A tryptophan on a helix is the most distinctive residue of this site on the target, an MxaD family protein from Actinomycetes. Around it lie leucines, prolines and a methionine, together with several serines and acidic residues. The binder is a 90-residue minibinder that meets this surface mainly with its β-strands and loops.

Target sequence: MTVDIPVDASAAFVWDVVRDIYAPHKRLIPGAAVAVDQAPDARIVTFADGMKATERIVELDDDARRLVYQATEGAPLTHHLGTQVVREDDTGVYLVWTTEFAPASLQDWATSLMNELAELMKKTIDAAYASQL

Starting binder sequence: MKRKEFILKAKLVYDEELNESFLQVELLDEDGKPVAQLVGIVDSDGKVVFWTAMSLIPGLSKEEIVDYAADFYEENNLDEFEIKVDLGVR

This is the structural model for those sequences.
Amino acid sequence: MTVDIPVDASAAFVWDVVRDIYAPHKRLIPGAAVAVDQAPDARIVTFADGMKATERIVELDDDARRLVYQATEGAPLTHHLGTQVVREDDTGVYLVWTTEFAPASLQDWATSLMNELAELMKKTIDAAYASQL
Amino acid sequence: MKRKEFILKAKLVYDEELNESFLQVELLDEDGKPVAQLVGIVDSDGKVVFWTAMSLIPGLSKEEIVDYAADFYEENNLDEFEIKVDLGVR
């Protein structure tokens, strides 16, 4: 499942936010996530309801502006693989968020919360970029 | 603790590859925004065992949400339903 998030920020700024892998609770989804703890090659994200998810960092590629992470335990959705990619084209800058989970029959169930989180990501990034200027 | 009204939406989905039935539950706030999601497996007796839940807001009792969803489903055996629920928010 992929959500294309149009952002009112430079591609470099959006990538600086995404690559800051221990700060998504501040820079990407504040409120929905409340804390992040560092672990070897992973992050432990604490959500608003107190649930914790461990996400192993599979790839952080500055040239491709691509982050790949894998949920290993604790998430209510077992995300096999998550990908965040910054894309820039002649229409704008996008945070492209892809999640893979099984089975496909659960995809509609996941979509509503992912769309709410995507809305939060946009608002957070846009506001932070505007405050820099 | 405050009591707040939410909309609980549920849908039964059969997965042919897994041969499992899932009760998919979504909780909406008063503005219609999703604030929680839960999934349960329905056994051959029509009983629901919830095994995953996530909420975007603090203070919701997952047990209370599960009780509303499971009780309504098991009592009515509907493949899709929407009910108003009154939940505690800590």

Nothing here has been measured: all structures and effects on binding are computed predictions.

At the start, binder residues Q24, Q37 and V39 rest against that tryptophan, target W109. Binder M54 and L56 share target L113, while binder K33 and K62 form salt bridges with target E119 and D49, respectively. Each trial mutates the template, meaning the best binder so far, and is judged against it. Mutations are carried forward only when their variant becomes the template.

The first mutant is A36E, and its predicted classification is affinity-reducing. Binder A36, on strand 4, has no steady contact with the target, and the variant cannot be placed on the target with confidence. No lost contact explains the result.

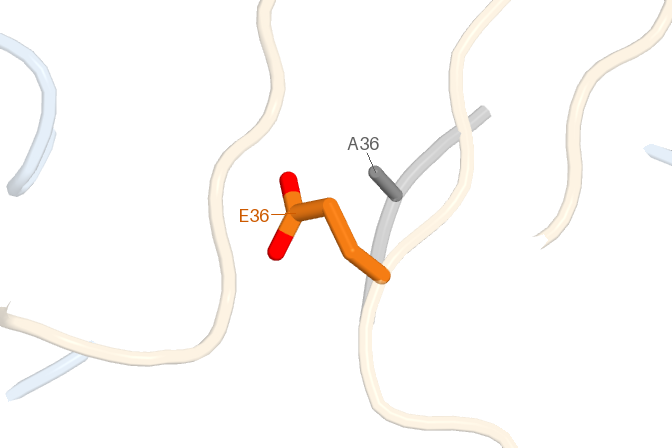
A36E, with the old side chain gray and the new one orange; target residues, blue in close-ups, are too distant to be drawn here. Each close-up shows one of several predicted models, with close polar atoms joined by dashes; some don't hold up in repeat predictions, and the text doesn't count them.

The I57V/P58W variant is predicted to bind the target far worse. Both positions lie in a binder loop, where I57 grazes target A48 and D49, and P58 rests on target A48. No reliable complex emerges. Proline restricts the backbone, so a bulky tryptophan may unsettle the loop, but its effect cannot be separated from the valine's.

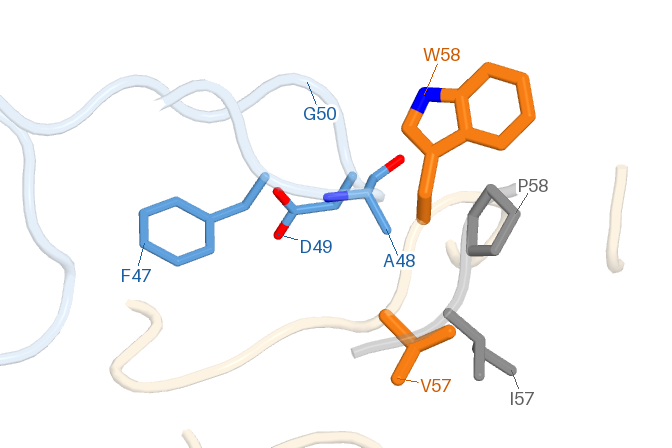
P58W and I57V, overlaid on the template's pose, near target F47, A48, D49 and G50.

If the binder undergoes D15H and L56W, its complex is expected to form far less readily. Binder D15, on strand 2, hydrogen-bonds to target S105, and loop residue L56 lies against target L113 and L117. The new contacts are uncertain. Histidine may disturb the hydrogen bond, or tryptophan may be too large for a space among leucines.

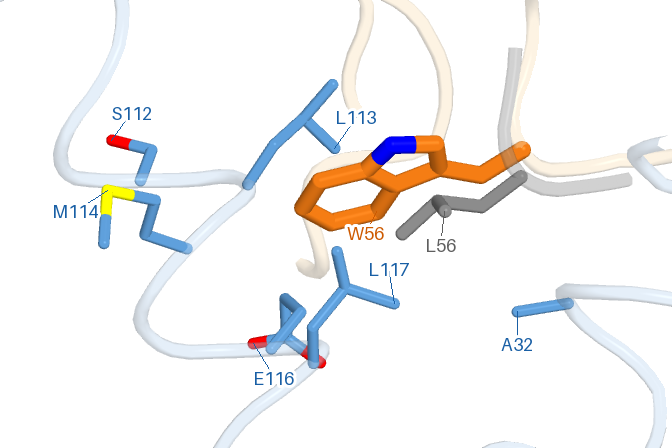
L56W, overlaid on the template's pose, with target residues including L113, E116 and L117.

The double mutant L38R/P58K is classed by prediction as affinity-reducing. Binder L38, on strand 4, only brushes target W109, while P58 supplies the loop contact with target A48. Two nonpolar residues become long, positively charged ones, and no dependable binding position is found. The cost may lie in the binder's own structure as much as at the interface.

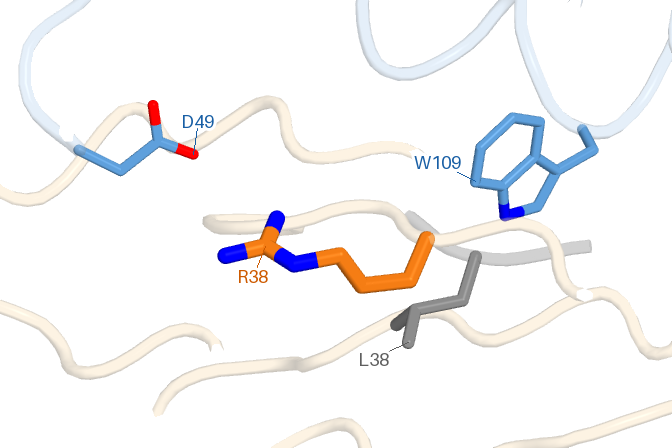
L38R with target D49 and W109.

The E26F/L38M/T52V variant binds worse, according to the prediction. Phenylalanine on strand 3 cannot keep the hydrogen bond from binder E26 to target S112. The other changes are milder: methionine keeps position 38 nonpolar, and valine resembles T52 in shape where strand 5 meets target P76. The hydrogen bond is a plausible loss, though the variant's placement is unresolved.

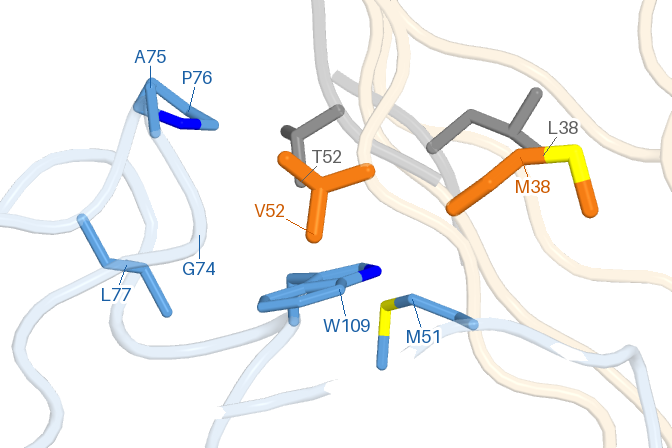
T52V and L38M with target residues including M51, P76, L77 and W109.

If the binder undergoes Q37N, the complex is predicted to form far less readily. From strand 4, binder Q37 hydrogen-bonds to the backbone of target W109 and lies against both W109 and L113. Asparagine offers the same amide on a chain one carbon shorter, yet yields no convincing complex. This suggests that reach matters at position 37.

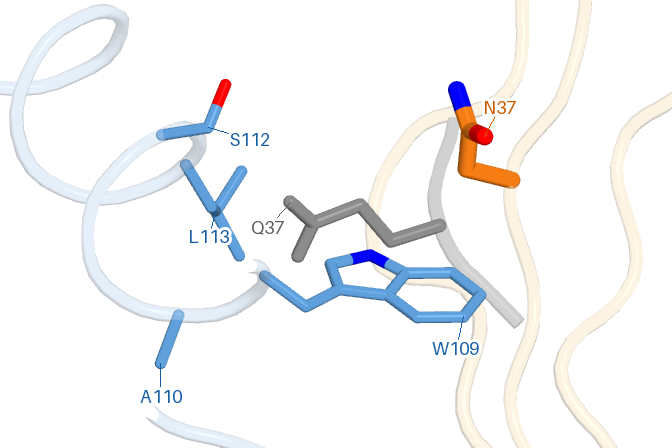
Q37N with target W109, A110, S112 and L113.

For the mutant V13Q/D15I/K62V, the computed classification is strongly affinity-reducing. Binder V13, on strand 2, hardly reaches target S105, but D15 hydrogen-bonds to it, and K62 on helix 1 pairs with target D49. Isoleucine and valine can make neither polar interaction. Their combined loss may be why the variant finds no clear seat on the target.

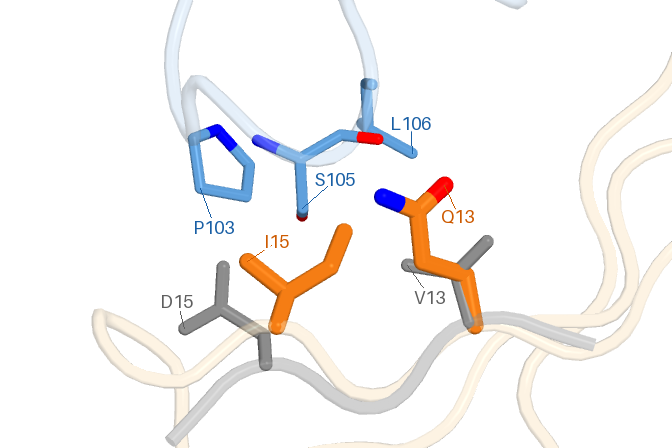
D15I and V13Q, overlaid on the template's pose, near target P103, S105 and L106.

The A53V variant is expected to bind worse. Binder A53, on strand 5, makes no lasting target contact, and the variant's position is uncertain, so contacts offer no explanation. There may simply be little room for a larger side chain.

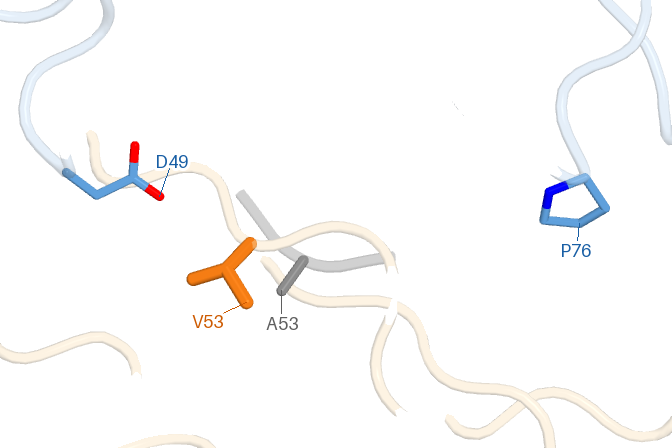
A53V with target D49 and P76.

With T52Y and M54Y, the modelled complex forms less readily. On strand 5, binder T52 touches target P76, and M54 lies against target F47 and L113. No trustworthy arrangement is found for the two tyrosines. One possible cost is a hydroxyl in the nonpolar surroundings of position 54, but this pair alone cannot show which mutation is responsible.

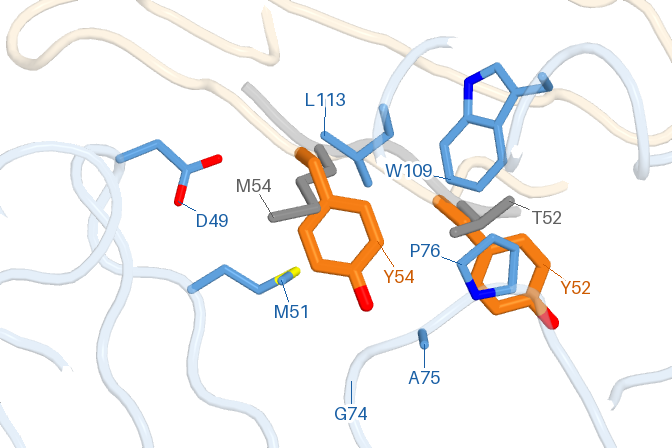
M54Y and T52Y with target residues including M51, P76, W109 and L113.

The mutant K33R/Q37F/T52Y is predicted to be strongly affinity-enhancing, and it becomes the template. Binder F37 gives up glutamine's hydrogen bond but spreads across target W109, S112, L113 and E116. Binder Y52 leaves target P76 for M51 and W109. In the binder's loops, R33 moves the salt bridge from target E119 to E116, and P58 loses its contact with target A48.

A reasonable inference is that aromatic rings cover the surface around the tryptophan better than the smaller polar residues do, although none of the three mutations is tested alone. T52Y also appears in the preceding trial, so a mutation from a losing combination can belong to a winning one.

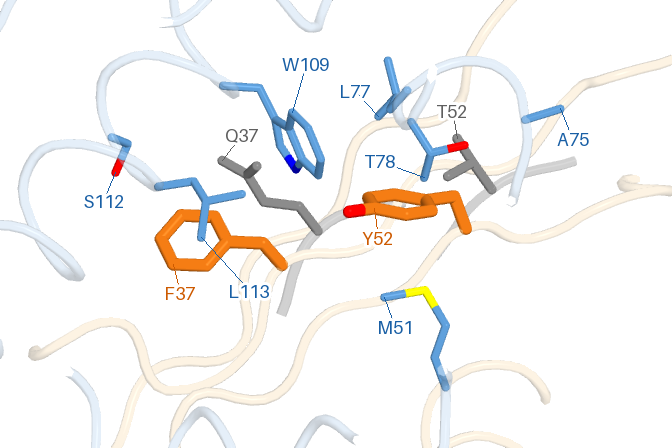
Q37F and T52Y with target residues including M51, L77, W109, S112 and L113.

The D15E/F37Y/L56A variant is predicted to bind far worse than this new template. Glutamate lengthens the side chain that bonds to target S105, tyrosine adds a hydroxyl to the ring lying on the target helix, and alanine removes most of a leucine that now touches target E116 and L117. Each could spoil a close fit, and there is no reliable complex from which to choose among them.

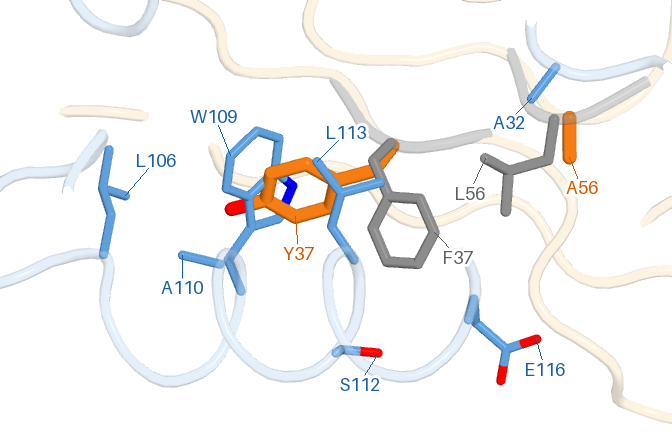
F37Y and L56A, overlaid on the template's pose, with target residues including W109, S112, L113 and E116.

If the binder undergoes Q24P, its complex is expected to form more readily, and the proline joins the template. Position 24, on strand 3, touches target L106 and W109 both before and after, so the partners alone do not explain the gain. Proline often disrupts strands because it lacks a backbone NH. Here its compact nonpolar ring may suit the two hydrophobic neighbors, or hold the backbone in a useful shape.

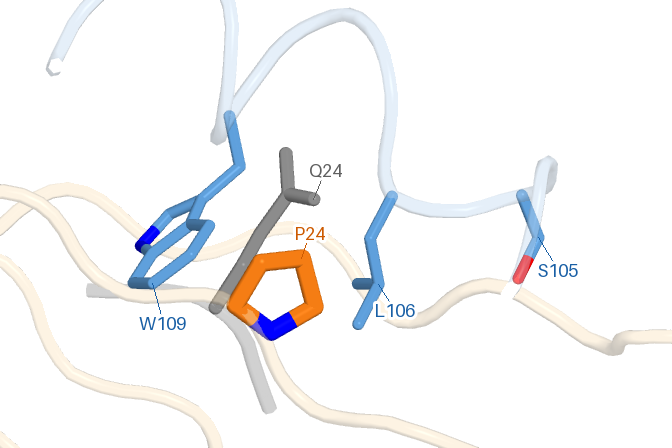
Q24P with target S105, L106 and W109.

The mutant V39E is computed to be affinity-reducing. On strand 4, glutamate keeps valine's contacts with target L106 and W109. Elsewhere, binder M54 gains target M51, L56 gains target L113, and S55 makes a backbone hydrogen bond to target D49, while F37 loses target E116. Added contacts need not mean improvement: placing a charge against hydrophobic residues probably costs more than they return.

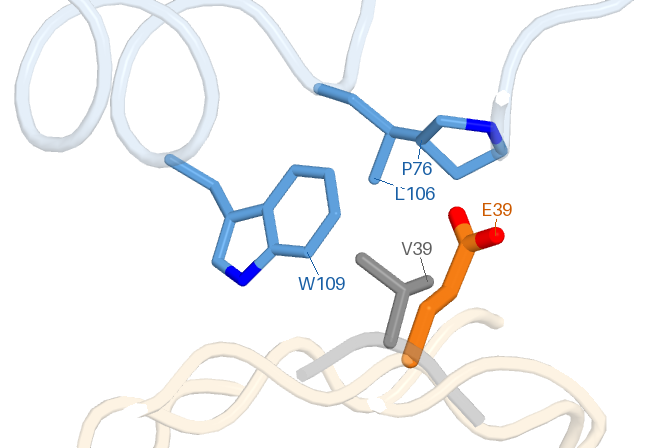
V39E with target P76, L106 and W109.

The P24W/M54Y/I57F variant binds far worse in the prediction. Binder W24 keeps target W109 but trades L106 for D108. Binder Y54 exchanges target F47 for W109, retains L113 and hydrogen-bonds to the backbone of target G74, while F57 finds no steady partner. Binder L18 gains target T78, but the backbone hydrogen bond between binder V25 and target W109 disappears. The larger rings may be pushing the sheet out of its former alignment.

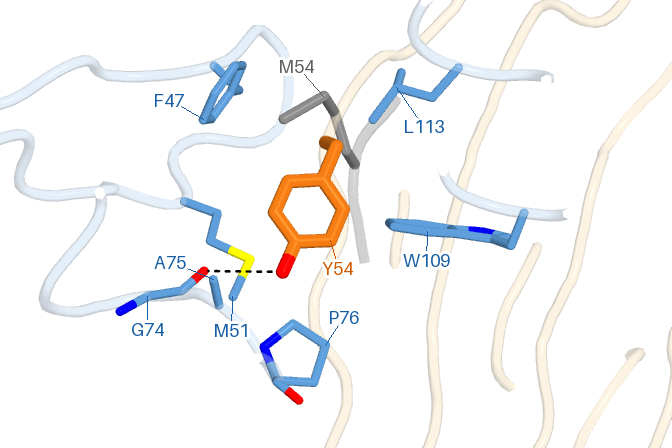
M54Y with target residues including F47, G74, W109 and L113.

If the binder undergoes M54F and S55L, the complex is predicted to form more readily, and both mutations enter the template. Binder F54 leaves target F47 and sits among M51, W109 and L113. Binder L55 settles against target A48 and D49, which serine only skimmed. Binder V39 also gains target L77, A53 meets target D49, and K62 regains its salt bridge to that aspartate. A more hydrophobic strand 5 seems to seat the binder better, with the credit belonging to the pair.

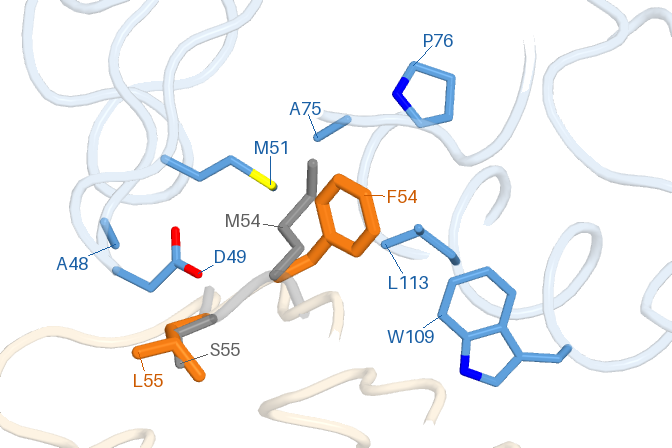
M54F and S55L with target residues including A48, D49, M51, W109 and L113.

For the mutant A53N, the predicted classification is strongly affinity-reducing. Asparagine still touches target D49, but its neighbors shift: binder Y52 trades target L77 for M51, F54 loses target M51, and L55 loses target D49. A new contact between binder D15 and target P103 does not compensate. Together with A53V, this suggests that strand 5 fits best with a small residue at position 53.

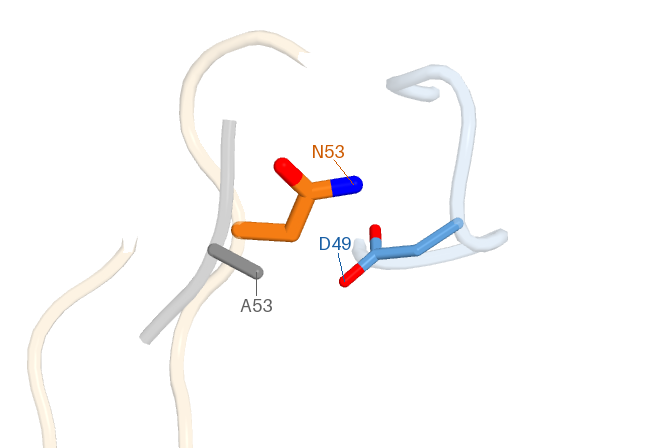
A53N with target D49.

The L18G/F37Y variant is expected to bind far worse. Glycine removes the loop side chain that rests on target P103, and tyrosine again adds a hydroxyl to the ring against target W109 and L113. Neither variant containing F37Y can be placed with confidence. That casts suspicion on the hydroxyl, although other mutations accompany it both times.

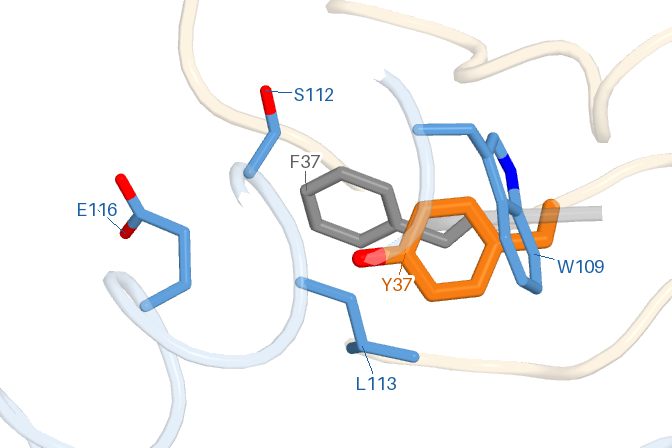
F37Y, overlaid on the template's pose, with target W109, S112, L113 and E116.

With L18V and P34R, the computed complex forms less readily. The shorter binder V18 no longer holds target P103. In another loop, binder R34 touches target E116 as proline did, but R33 loses its salt bridge to that glutamate, perhaps through competition between adjacent arginines. Binder A53 also loses target D49. A hydrogen bond from binder D15 to the backbone of target S105 and a contact between binder Y52 and target A75 do not make up the difference.

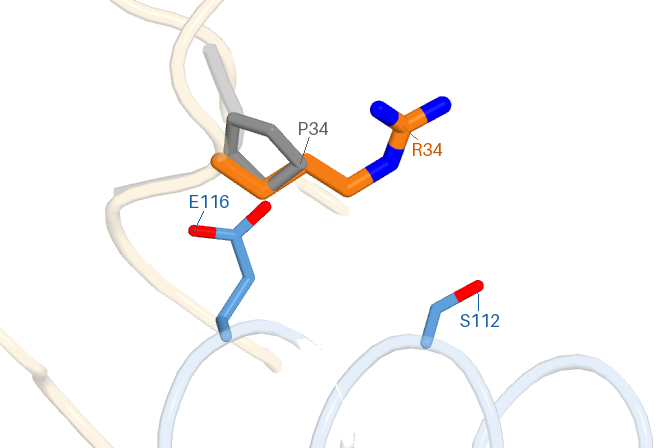
P34R with target S112 and E116.

The mutant D15K/A53Y/L56R is predicted to be strongly affinity-reducing. Lysine reverses the charge beside target S105, tyrosine enlarges the small residue against target D49, and arginine replaces the leucine on target E116. Arginine could in principle pair with that glutamate, but no credible complex emerges. Crowding at position 53 would agree with the earlier trials, though it is not isolated here.

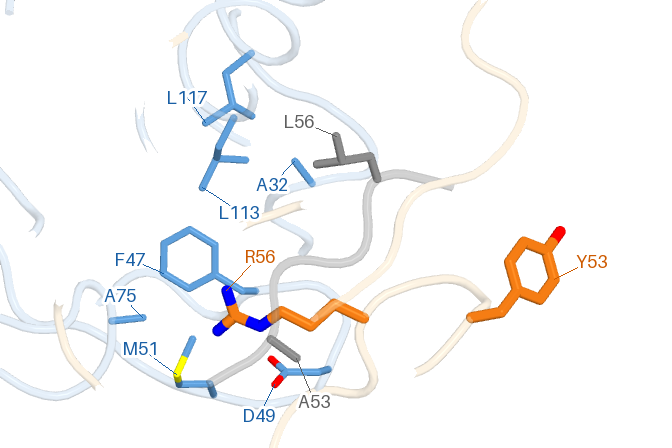
L56R and A53Y, overlaid on the template's pose, with target residues including D49, M51, L113 and L117.

The best design therefore carries Q24P, K33R, Q37F, T52Y, M54F and S55L. It is predicted to bind far better than the starting binder, and its interface is modelled with confidence.

Final binder sequence: MKRKEFILKAKLVYDEELNESFLPVELLDEDGRPVAFLVGIVDSDGKVVFWYAFLLIPGLSKEEIVDYAADFYEENNLDEFEIKVDLGVR

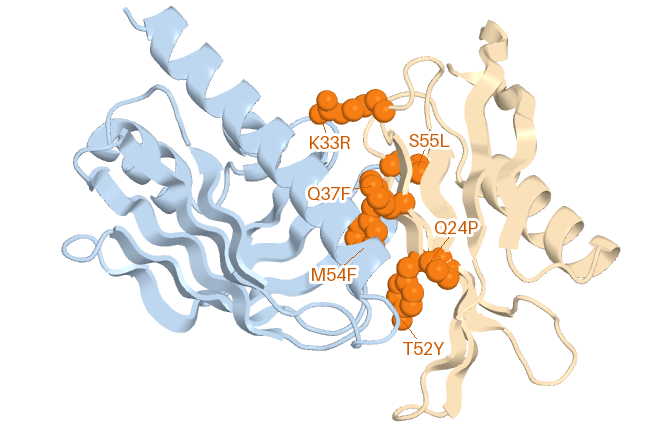
The whole final complex, with the target pale blue, the binder pale orange and the side chains that differ from the start as orange spheres.

The predictions favor a binder that surrounds target W109 and its hydrophobic neighbors with nonpolar side chains: proline at 24, phenylalanine at 37 and 54, and valine at 39. Binder Y52 extends this surface to target L77, and L55 to target A48 and D49, while L18 and F22 cover target P103. Backbone hydrogen bonds link binder V25 and L38 to the tryptophan. Around this center, the favored design keeps polar partners, with binder D15 and E26 bonding to target S105 and S112, and binder R33 and K62 pairing with target E116 and D49.

Single mutations argue against a short amide at binder position 37, a negative charge at 36 or 39, and enlarging the alanine at 53. Combined mutations warn, less firmly, against tyrosine at 37 or 54, shortening L18, and replacing D15, L56 or P58. What this target is predicted to prefer is closely fitted hydrophobic cover for its tryptophan, with hydrogen bonds and salt bridges kept around the edge.